Target, an acyl-ACP thioesterase from Amylolactobacillus (possibly a single domain): MEKFEQTAKLSYFDVDALNQIKLSVLIDLLLKVSSYQLDTMGVGTNNLARENLGWVVTQYHMEIKRLPQLDEEIILGTQPTGYNRFFCYRDFWVKTQEGESLITVSSTWIVLDLLKREIHENTSEFGAKMAVPEVKRGPRLPRIRLPKFDDSGVEYRVRYYDIDANRHVNNSHYFEWMIDVLPQDLVLHAQIKCIDIKFDQEIRYGDSPRSLVKVEEQEELKSYHLIQNGTGKAAEAIFTWKK

Starting design, a 94-residue minibinder: MADYLMLAIEKLRELVDTIEEMYDAFIYIIEQLLSEDELEKFDDYRPDIEEAYRKHSSNNNNDKFYEELYKIAKKFLAELEEDDDDDDDDDDRR

Folding the sequences together gives this model.
Amino acid sequence: MEKFEQTAKLSYFDVDALNQIKLSVLIDLLLKVSSYQLDTMGVGTNNLARENLGWVVTQYHMEIKRLPQLDEEIILGTQPTGYNRFFCYRDFWVKTQEGESLITVSSTWIVLDLLKREIHENTSEFGAKMAVPEVKRGPRLPRIRLPKFDDSGVEYRVRYYDIDANRHVNNSHYFEWMIDVLPQDLVLHAQIKCIDIKFDQEIRYGDSPRSLVKVEEQEELKSYHLIQNGTGKAAEAIFTWKK
Amino acid sequence: MADYLMLAIEKLRELVDTIEEMYDAFIYIIEQLLSEDELEKFDDYRPDIEEAYRKHSSNNNNDKFYEELYKIAKKFLAELEEDDDDDDDDDDRR
């Protein structure tokens, strides 16, 4: 499948108190671009939903030179890079209008049977619709190692606007819970450089997830994040920061 | 609450034809879906998986091998949940 790009201009709804794109909005805009591409091939969200199937991300690796700002015009791009019977792989990027790379994202996905609650096999017919090569193994993304956390974190009530049409929390909202528990001086004065995030479980309306964080500064300033839901891990992440 | 690891393991039996394919796919799924610290804990289970593989590879008994892999995966996930509950106190007592 070819590269697919769209332009966007950030408005005041898209940005945080520092006039920088919110991470949850960044993810949503990138997914919107990939959704448009997939719709043209008959494997977009609406097409899969008619068969009770859904796209689910399991991992992002993001490298960030800087976050786009209010009123900035940007180019959002995406390309599927491979599939096998279990996983699909897709890259995303953000560039300036002049072509300077701001953000790159590597991602791993599954297709979920929403009624049976099973992984749906990626067949050769499915791969042909996406015009993407079959690969035995996807790209190696950095693995996450979390430290022991010092406390039990902050509990959140899942809200009506946190959920999508499948009554599960949209994974982009996990970034909001992760940012919310950071020290204010870090969020206001440091710049995100890298994000590694892994999603392990869905969170449903009525759940009470907890967001745990630990900040460490050794060679690099890092924050370690866990979204815990009941006895399980829903998501885990490492954010790397520069001052 | 669905764990993507177990969802993949539950589907594994349907997607492979041989014991060797099942072993390779099981390890691949594990390595794709586990964090680094979880994968290190999983190392304790690799001998049991290898023994199950050797035990069933000569007779190509996919159903029995799958049953053993499934049992190992469930035991491992149960251990992960117990370890998360117990680990929070270690740093405060030293």
């Amino acid at each position: 499948m070819e590269k697919f790009e769209q332009t966007a201009k950030l408005s005041y709804f898209d940005v945080d108190a520092l006039n920088q794109i919110k991470l949850s909005v960044l993810i949503d805009l990138l997914l919107k671009v990939s959704s448009y591409q997939l719709d043209t091939m008959g494997v977009g969200t609406n097409n899969l939903a008619r068969e009770n199937l859904g796209w689910v991300v399991t991992q992002y690796h993001m490298e960030i030179k800087r976050l786009p700002q209010l009123d900035e015009e940007i180019i959002l791009g995406t390309q599927p890079t491979g599939y096998n019977r279990f996983f699909c792989y897709r890259d995303f990027w953000v560039k300036t209008q002049e072509g300077e790379s701001l953000i790159t994202v590597s991602s791993t996905w599954i297709v979920l049977d929403l009624l049976k609650r099973e992984i749906h096999e990626n067949t050769s017919e499915f791969g042909a619709k996406m015009a993407v090569p079959e690969v035995k193994r996807g790209p190696r993304l950095p693995r996450i190692r979390l430290p022991k956390f010092d406390d039990s974190g902050v509990e959140y009530r899942v809200r009506y606007y946190d959920i999508d049409a499948n009554r599960h929390v949209n994974n982009s909202h996990y970034f909001e819970w992760m940012i919310d528990v950071l020290p204010q001086d870090l969020v206001l004065h440091a710049q995100i450089k890298c994000i590694d995030i892994k999603f392990d479980q869905e969170i449903r309306y009525g759940d009470s997830p907890r967001s745990l964080v630990k900040v460490e500064e050794q060679e690099e300033l890092k924050s370690y994040h866990l979204i815990q839901n009941g006895t399980g891990k829903a998501a885990e992440a490492i954010f790397t920061w520069k001052k | 609450m669905a764990d993507y690891l177990m969802l993949a393991i539950e589907k594994l039996r349907e997607l492979v034809d041989t014991i060797e394919e099942m072993y390779d796919a099981f390890i691949y799924i594990i390595e794709q879906l586990l964090s680094e610290d979880e994968l290190e804990k999983f190392d304790d289970y690799r001998p049991d998986i290898e023994e199950a593989y050797r035990k069933h590879s000569s007779n190509n008994n996919n159903d029995k091998f799958y049953e053993e892999l499934y049992k190992i995966a469930k035991k491992f996930l149960a251990e992960l949940e117990e370890d998360d509950d117990d680990d929070d106190d270690d740093d405060d007592r030293r």

The site combined strand residues such as Thr58, Ile110 and Ile119 with loops carrying Arg85, Phe86, Phe87, Arg137, Arg143 and Arg145. The binder's first helix lay against the strands and Phe86, its second crossed Phe86 and Phe87, and its third brought acidic side chains to Arg143, Arg145 and Lys233. All structures and outcomes here were computed, and no affinity was measured. Residues numbered above 50 are the target's unless stated otherwise.

The first mutant, p.Leu15Phe, ranked higher than the starting design. In helix 1, the binder's Leu15 had packed against target Phe86 and Glu121, with a backbone hydrogen bond to Arg85. Phenylalanine kept all that and also lay against Arg85, Ile119 and His120, so the flat ring probably covered the patch more fully. This became the running best.

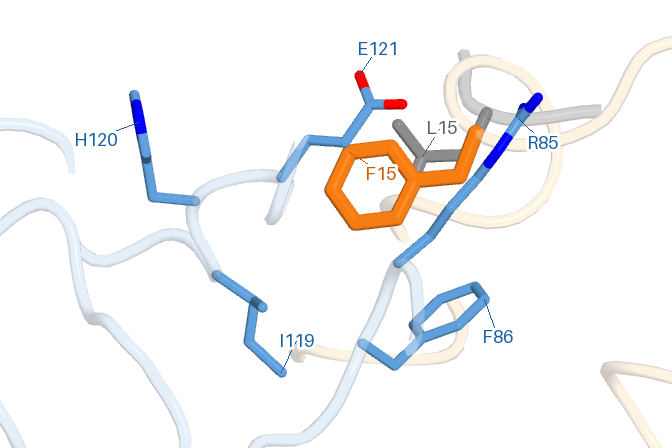
Close-up of p.Leu15Phe with target Arg85, Phe86, Ile119, His120 and Glu121, showing the old side chain in gray, the new one in orange and target residues in blue. Each close-up shows one of several predicted models, with close polar atoms joined by dashes; the discussion ignores those that don't recur across predictions.

With p.Phe15Val, predicted affinity was lower than for the running best. Valine held on to Phe86, Glu121 and the backbone bond, but stopped packing against Arg85, Ile119 and His120. It was presumably too short to span the patch, and Phe15 stayed.

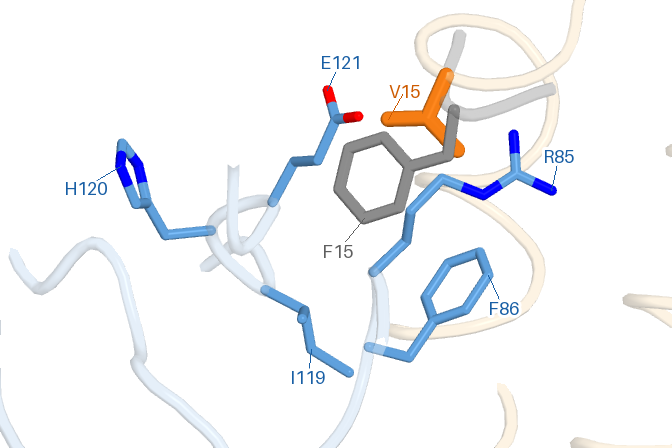
Close-up of p.Phe15Val with target Arg85, Phe86, Ile119, His120 and Glu121.

The double mutant p.Phe15Arg + p.Glu31Arg scored far below the running best. No reliable pose emerged, so there were no new contacts to interpret. Both mutations added positive charge where the binder had met target arginines, Arg85 for position 15 and Arg143 for position 31 in helix 2. Repulsion and loss of the ring were both plausible causes, but could not be separated.

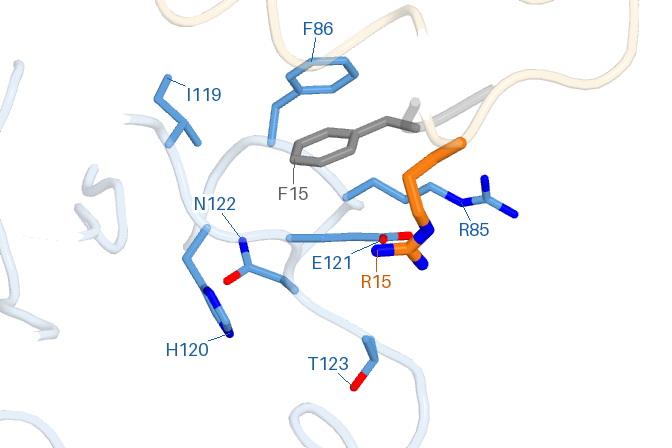
Close-up of p.Phe15Arg, with the mutant laid onto the earlier design's pose, near target Arg85, Phe86 and Ile119 to Thr123.

Computed binding went up with p.Tyr28Asp. The helix 2 tyrosine had packed against target Phe87 and Arg137 and hydrogen-bonded to Tyr89 and the Gly138 backbone. Aspartate gave up Phe87 and Tyr89, kept the other contacts and bonded to Asn84. Elsewhere, the binder's Ala8 and Leu12 settled against Phe86, and its Asp24 formed a salt bridge with Arg137. A small acid may have suited this basic loop and let the helices seat better. Asp28 joined Phe15 in the running best.

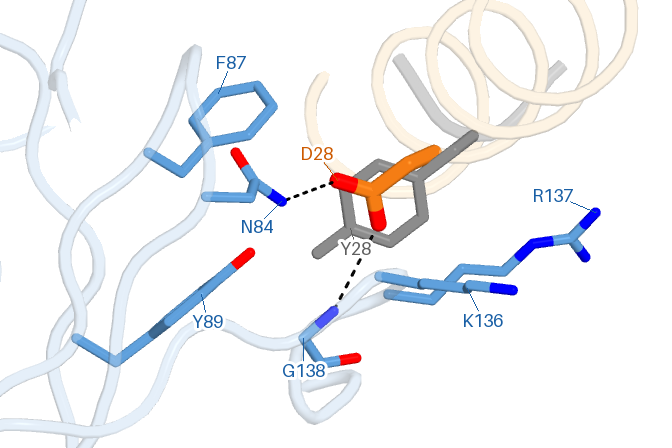
Close-up of p.Tyr28Asp with target Asn84, Phe87, Tyr89, Arg137 and Gly138.

Next, p.Leu34Arg + p.Glu36Met was predicted to destabilize the complex severely. The binder's Leu34, in the loop after helix 2, had only grazed the target, whereas arginine made a salt bridge with Asp200. Met36, in helix 3, kept glutamate's packing on Arg143 and Arg145 and its backbone bond to Ile144. However, the binder lost its Asp24 and Ile27 contacts with Arg137 and its Asp28 bond to Asn84. Making the binder more positive beside target arginines may have hurt, though neither mutation was tested alone.

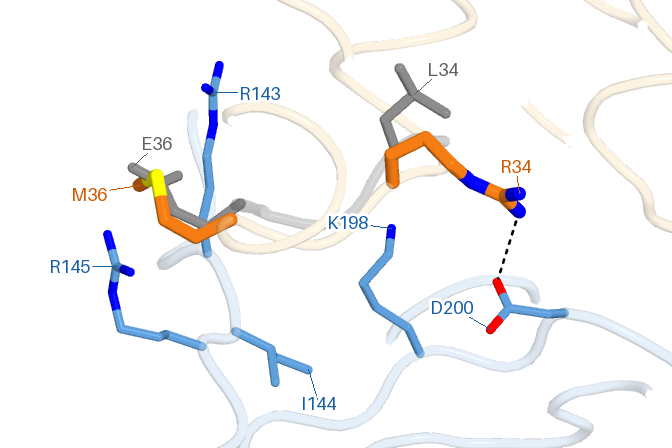
Close-up of p.Leu34Arg + p.Glu36Met with target Arg143, Ile144, Arg145, Lys198 and Asp200.

In helix 1, p.Ala8Ile + p.Phe15Tyr ranked lower than the running best. Isoleucine extended alanine's contact with target Phe86 to Phe87 and Ile119. Tyrosine hydrogen-bonded to the Ile119 backbone, but lost the packing on Ile119 and His120 and the backbone bond to Arg85. The binder's Leu7 and Ala25 also lost their packing, suggesting that added bulk at one or both positions had shifted the fit.

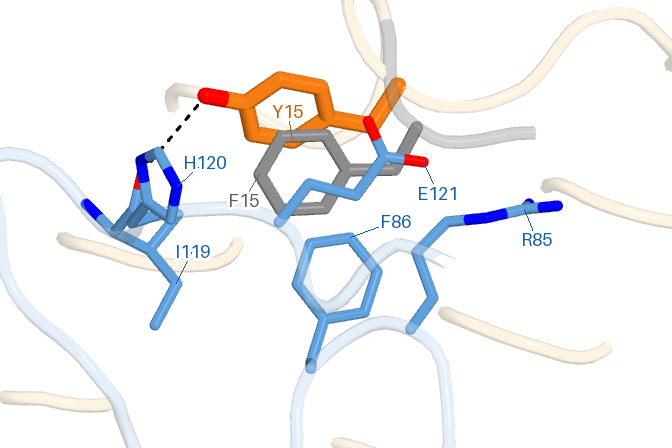
Close-up of p.Phe15Tyr with target Arg85, Phe86, Ile119, His120 and Glu121.

Predicted affinity was lower for p.Tyr4Arg. Near the start of helix 1, the tyrosine had rested on target Val56, Thr58, Ile110, Phe199 and Asp200. Arginine packed only against Asp200, while hydrogen-bonding to the backbones of Val57, Phe199 and Asp200. Those bonds apparently could not replace a ring covering a largely nonpolar surface.

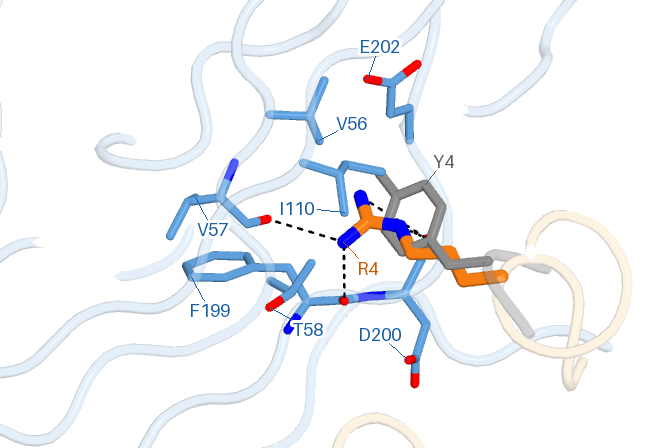
Close-up of p.Tyr4Arg with target Val56, Val57, Thr58, Ile110, Phe199 and Asp200.

Computed binding was essentially unchanged by p.Asp90Trp. This aspartate in the binder's acidic tail had only brushed target Lys148, and tryptophan found no lasting partner. The position seemed to contribute little, and the mutation was not kept.

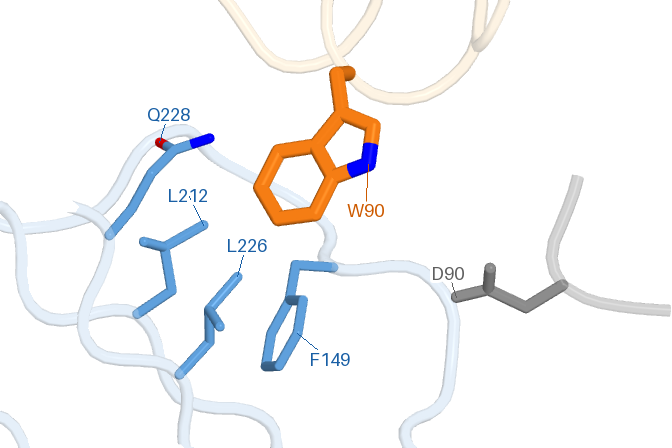
Close-up of p.Asp90Trp, with the old binder laid onto the new pose, showing target Phe149, Leu212, Leu226 and Gln228.

The mutant p.Leu12His scored far below the running best. Both side chains packed against target Phe86 from helix 1, so the contacts did not explain the drop. One possibility was that a polar imidazole was costly to bury where leucine had offered a purely hydrophobic surface.

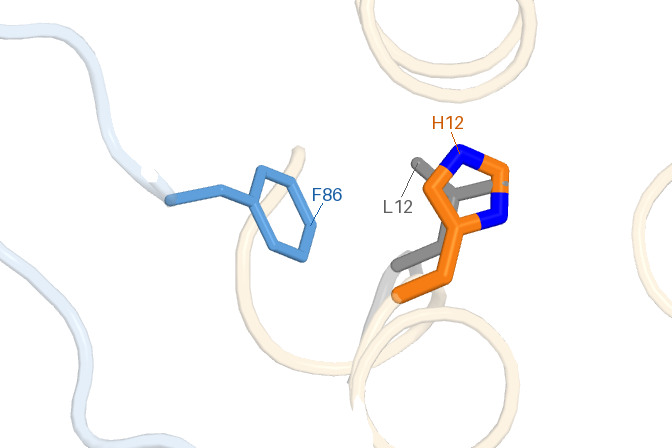
Close-up of p.Leu12His with target Phe86.

In helix 2, p.Ala25Val ranked about level with the running best. Valine touched target Phe86 just as alanine had. The binder gained a salt bridge from Glu21 to Arg85, while losing contacts from Asp24 and Ile27 to Arg137 and from Ile29 to Phe87. These changes may have offset each other, and Ala25 stayed.

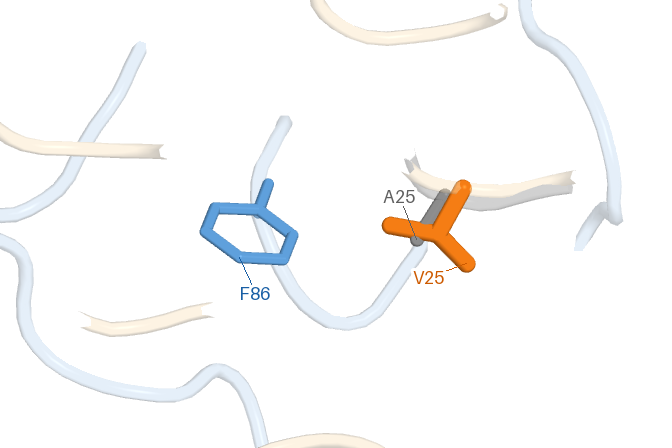
Close-up of p.Ala25Val with target Phe86.

Computed binding went down sharply with p.Leu33Arg + p.Glu40Gln. At the end of helix 2, the binder's Leu33 had packed against target Thr58 and Phe87 and made a backbone hydrogen bond to Lys198. Arginine traded all of this for a bond to Gln59. In helix 3, neutral Gln40 lost glutamate's salt bridge to Arg145 and found no steady replacement. Either loss could have mattered, and new salt bridges from the binder's Asp28 and Glu31 to Arg137 did not compensate.

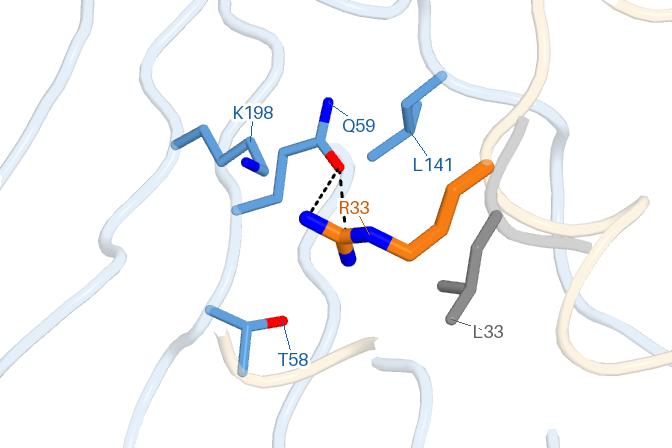
Close-up of p.Leu33Arg, with the old binder laid onto the new pose, showing target Thr58, Gln59, Leu141 and Lys198.

The mutation p.Ser35His was predicted to destabilize the complex. Serine, in the loop between helices 2 and 3, had made only glancing contact. Histidine packed against target Lys198, Asp200 and Glu236 and hydrogen-bonded to both acids. Meanwhile, the binder lost backbone bonds from Glu31 to Arg143 and from Leu33 to Lys198, plus the salt bridge from Asp37 to Arg145. The ring may have made its contacts by displacing its neighbours.

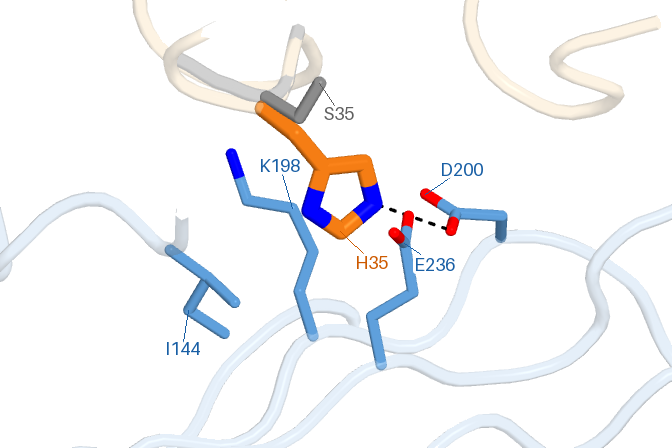
Close-up of p.Ser35His with target Ile144, Lys198, Asp200 and Glu236.

Back in helix 1, p.Phe15Met scored below the running best. Methionine kept most of the ring's contacts, including the backbone bond to target Arg85, but no longer packed against that arginine. A flexible chain probably filled the space less well than a rigid ring.

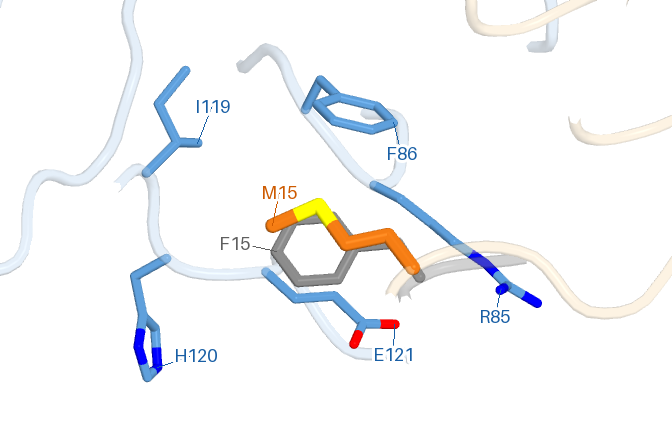
Close-up of p.Phe15Met with target Arg85, Phe86, Ile119, His120 and Glu121.

For p.Phe15Trp, predicted affinity was much lower. Tryptophan touched the same target residues as phenylalanine and kept the backbone bond to Arg85, leaving no explanation in the contacts. Together with the smaller residues tried here, this suggested a need for a particular size and shape, which the indole may have exceeded.

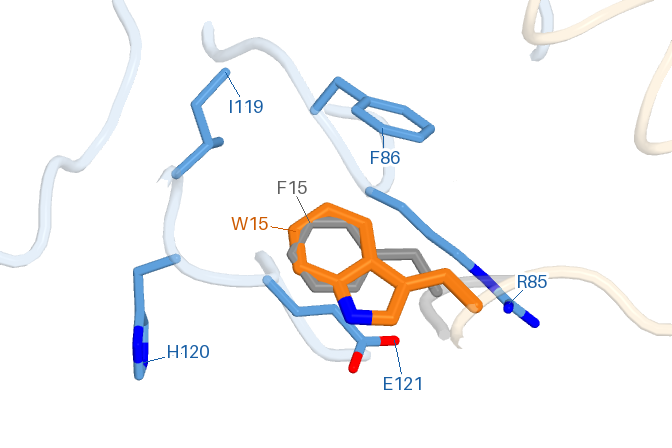
Close-up of p.Phe15Trp with target Arg85, Phe86, Ile119, His120 and Glu121.

The pair p.Val16Tyr + p.Ser35Asn ranked higher than the running best. Just after helix 1, valine had scarcely reached target Arg85, whereas tyrosine packed against both Arg85 and Phe86. Asn35 hydrogen-bonded to Glu236 without the neighbouring losses seen with histidine. The binder's Glu31 gained a salt bridge to Arg137 as Asp24 lost its own, and Phe15 and Ala25 lost contact with His120 and Phe86, respectively. Added aromatic packing, a compact polar contact or both could have explained the gain, and both mutations were kept.

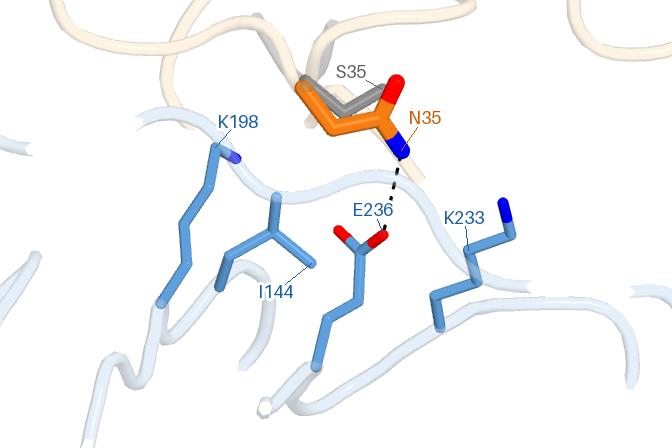
Close-up of p.Ser35Asn with target Ile144, Lys198, Lys233 and Glu236.

The best design overall was therefore p.Leu15Phe + p.Val16Tyr + p.Tyr28Asp + p.Ser35Asn, which ranked far higher than the start and had a confidently predicted interface.

Final sequence: MADYLMLAIEKLREFYDTIEEMYDAFIDIIEQLLNEDELEKFDDYRPDIEEAYRKHSSNNNNDKFYEELYKIAKKFLAELEEDDDDDDDDDDRR

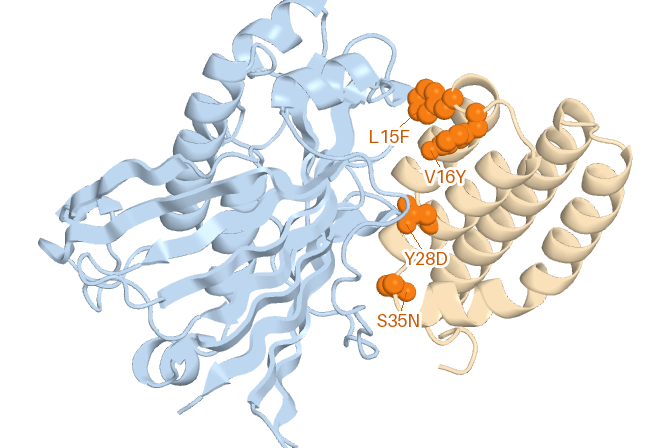
The whole final complex, with the target in pale blue, the binder in pale orange and side chains that differ from the start as orange spheres.

For this target, the predictions favored hydrophobic cover around Phe86 and Phe87, supplied by the binder's Ala8, Leu12, Phe15, Tyr16, Ile29 and Leu33. Phenylalanine was the best fit tried at position 15, leucine beat histidine at 12, and tyrosine beat arginine at 4, over target Thr58 and Ile110. Along the basic loop, the favored design carried acids, with Asp28 and Glu31 beside target Arg137, and Glu36, Asp37 and Glu40 around Arg143 and Arg145. Position 35 accommodated a compact hydrogen-bonding residue facing Glu236, although asparagine was only tested alongside Tyr16.

The predictions argued against shrinking or enlarging Phe15, putting histidine at 12 or 35, and adding arginine along this binder face, though most arginines arrived with a second mutation. Extra bulk at binder positions 25 and 90 brought no predicted benefit, and new hydrogen bonds or salt bridges often failed to pay off when existing contacts were lost.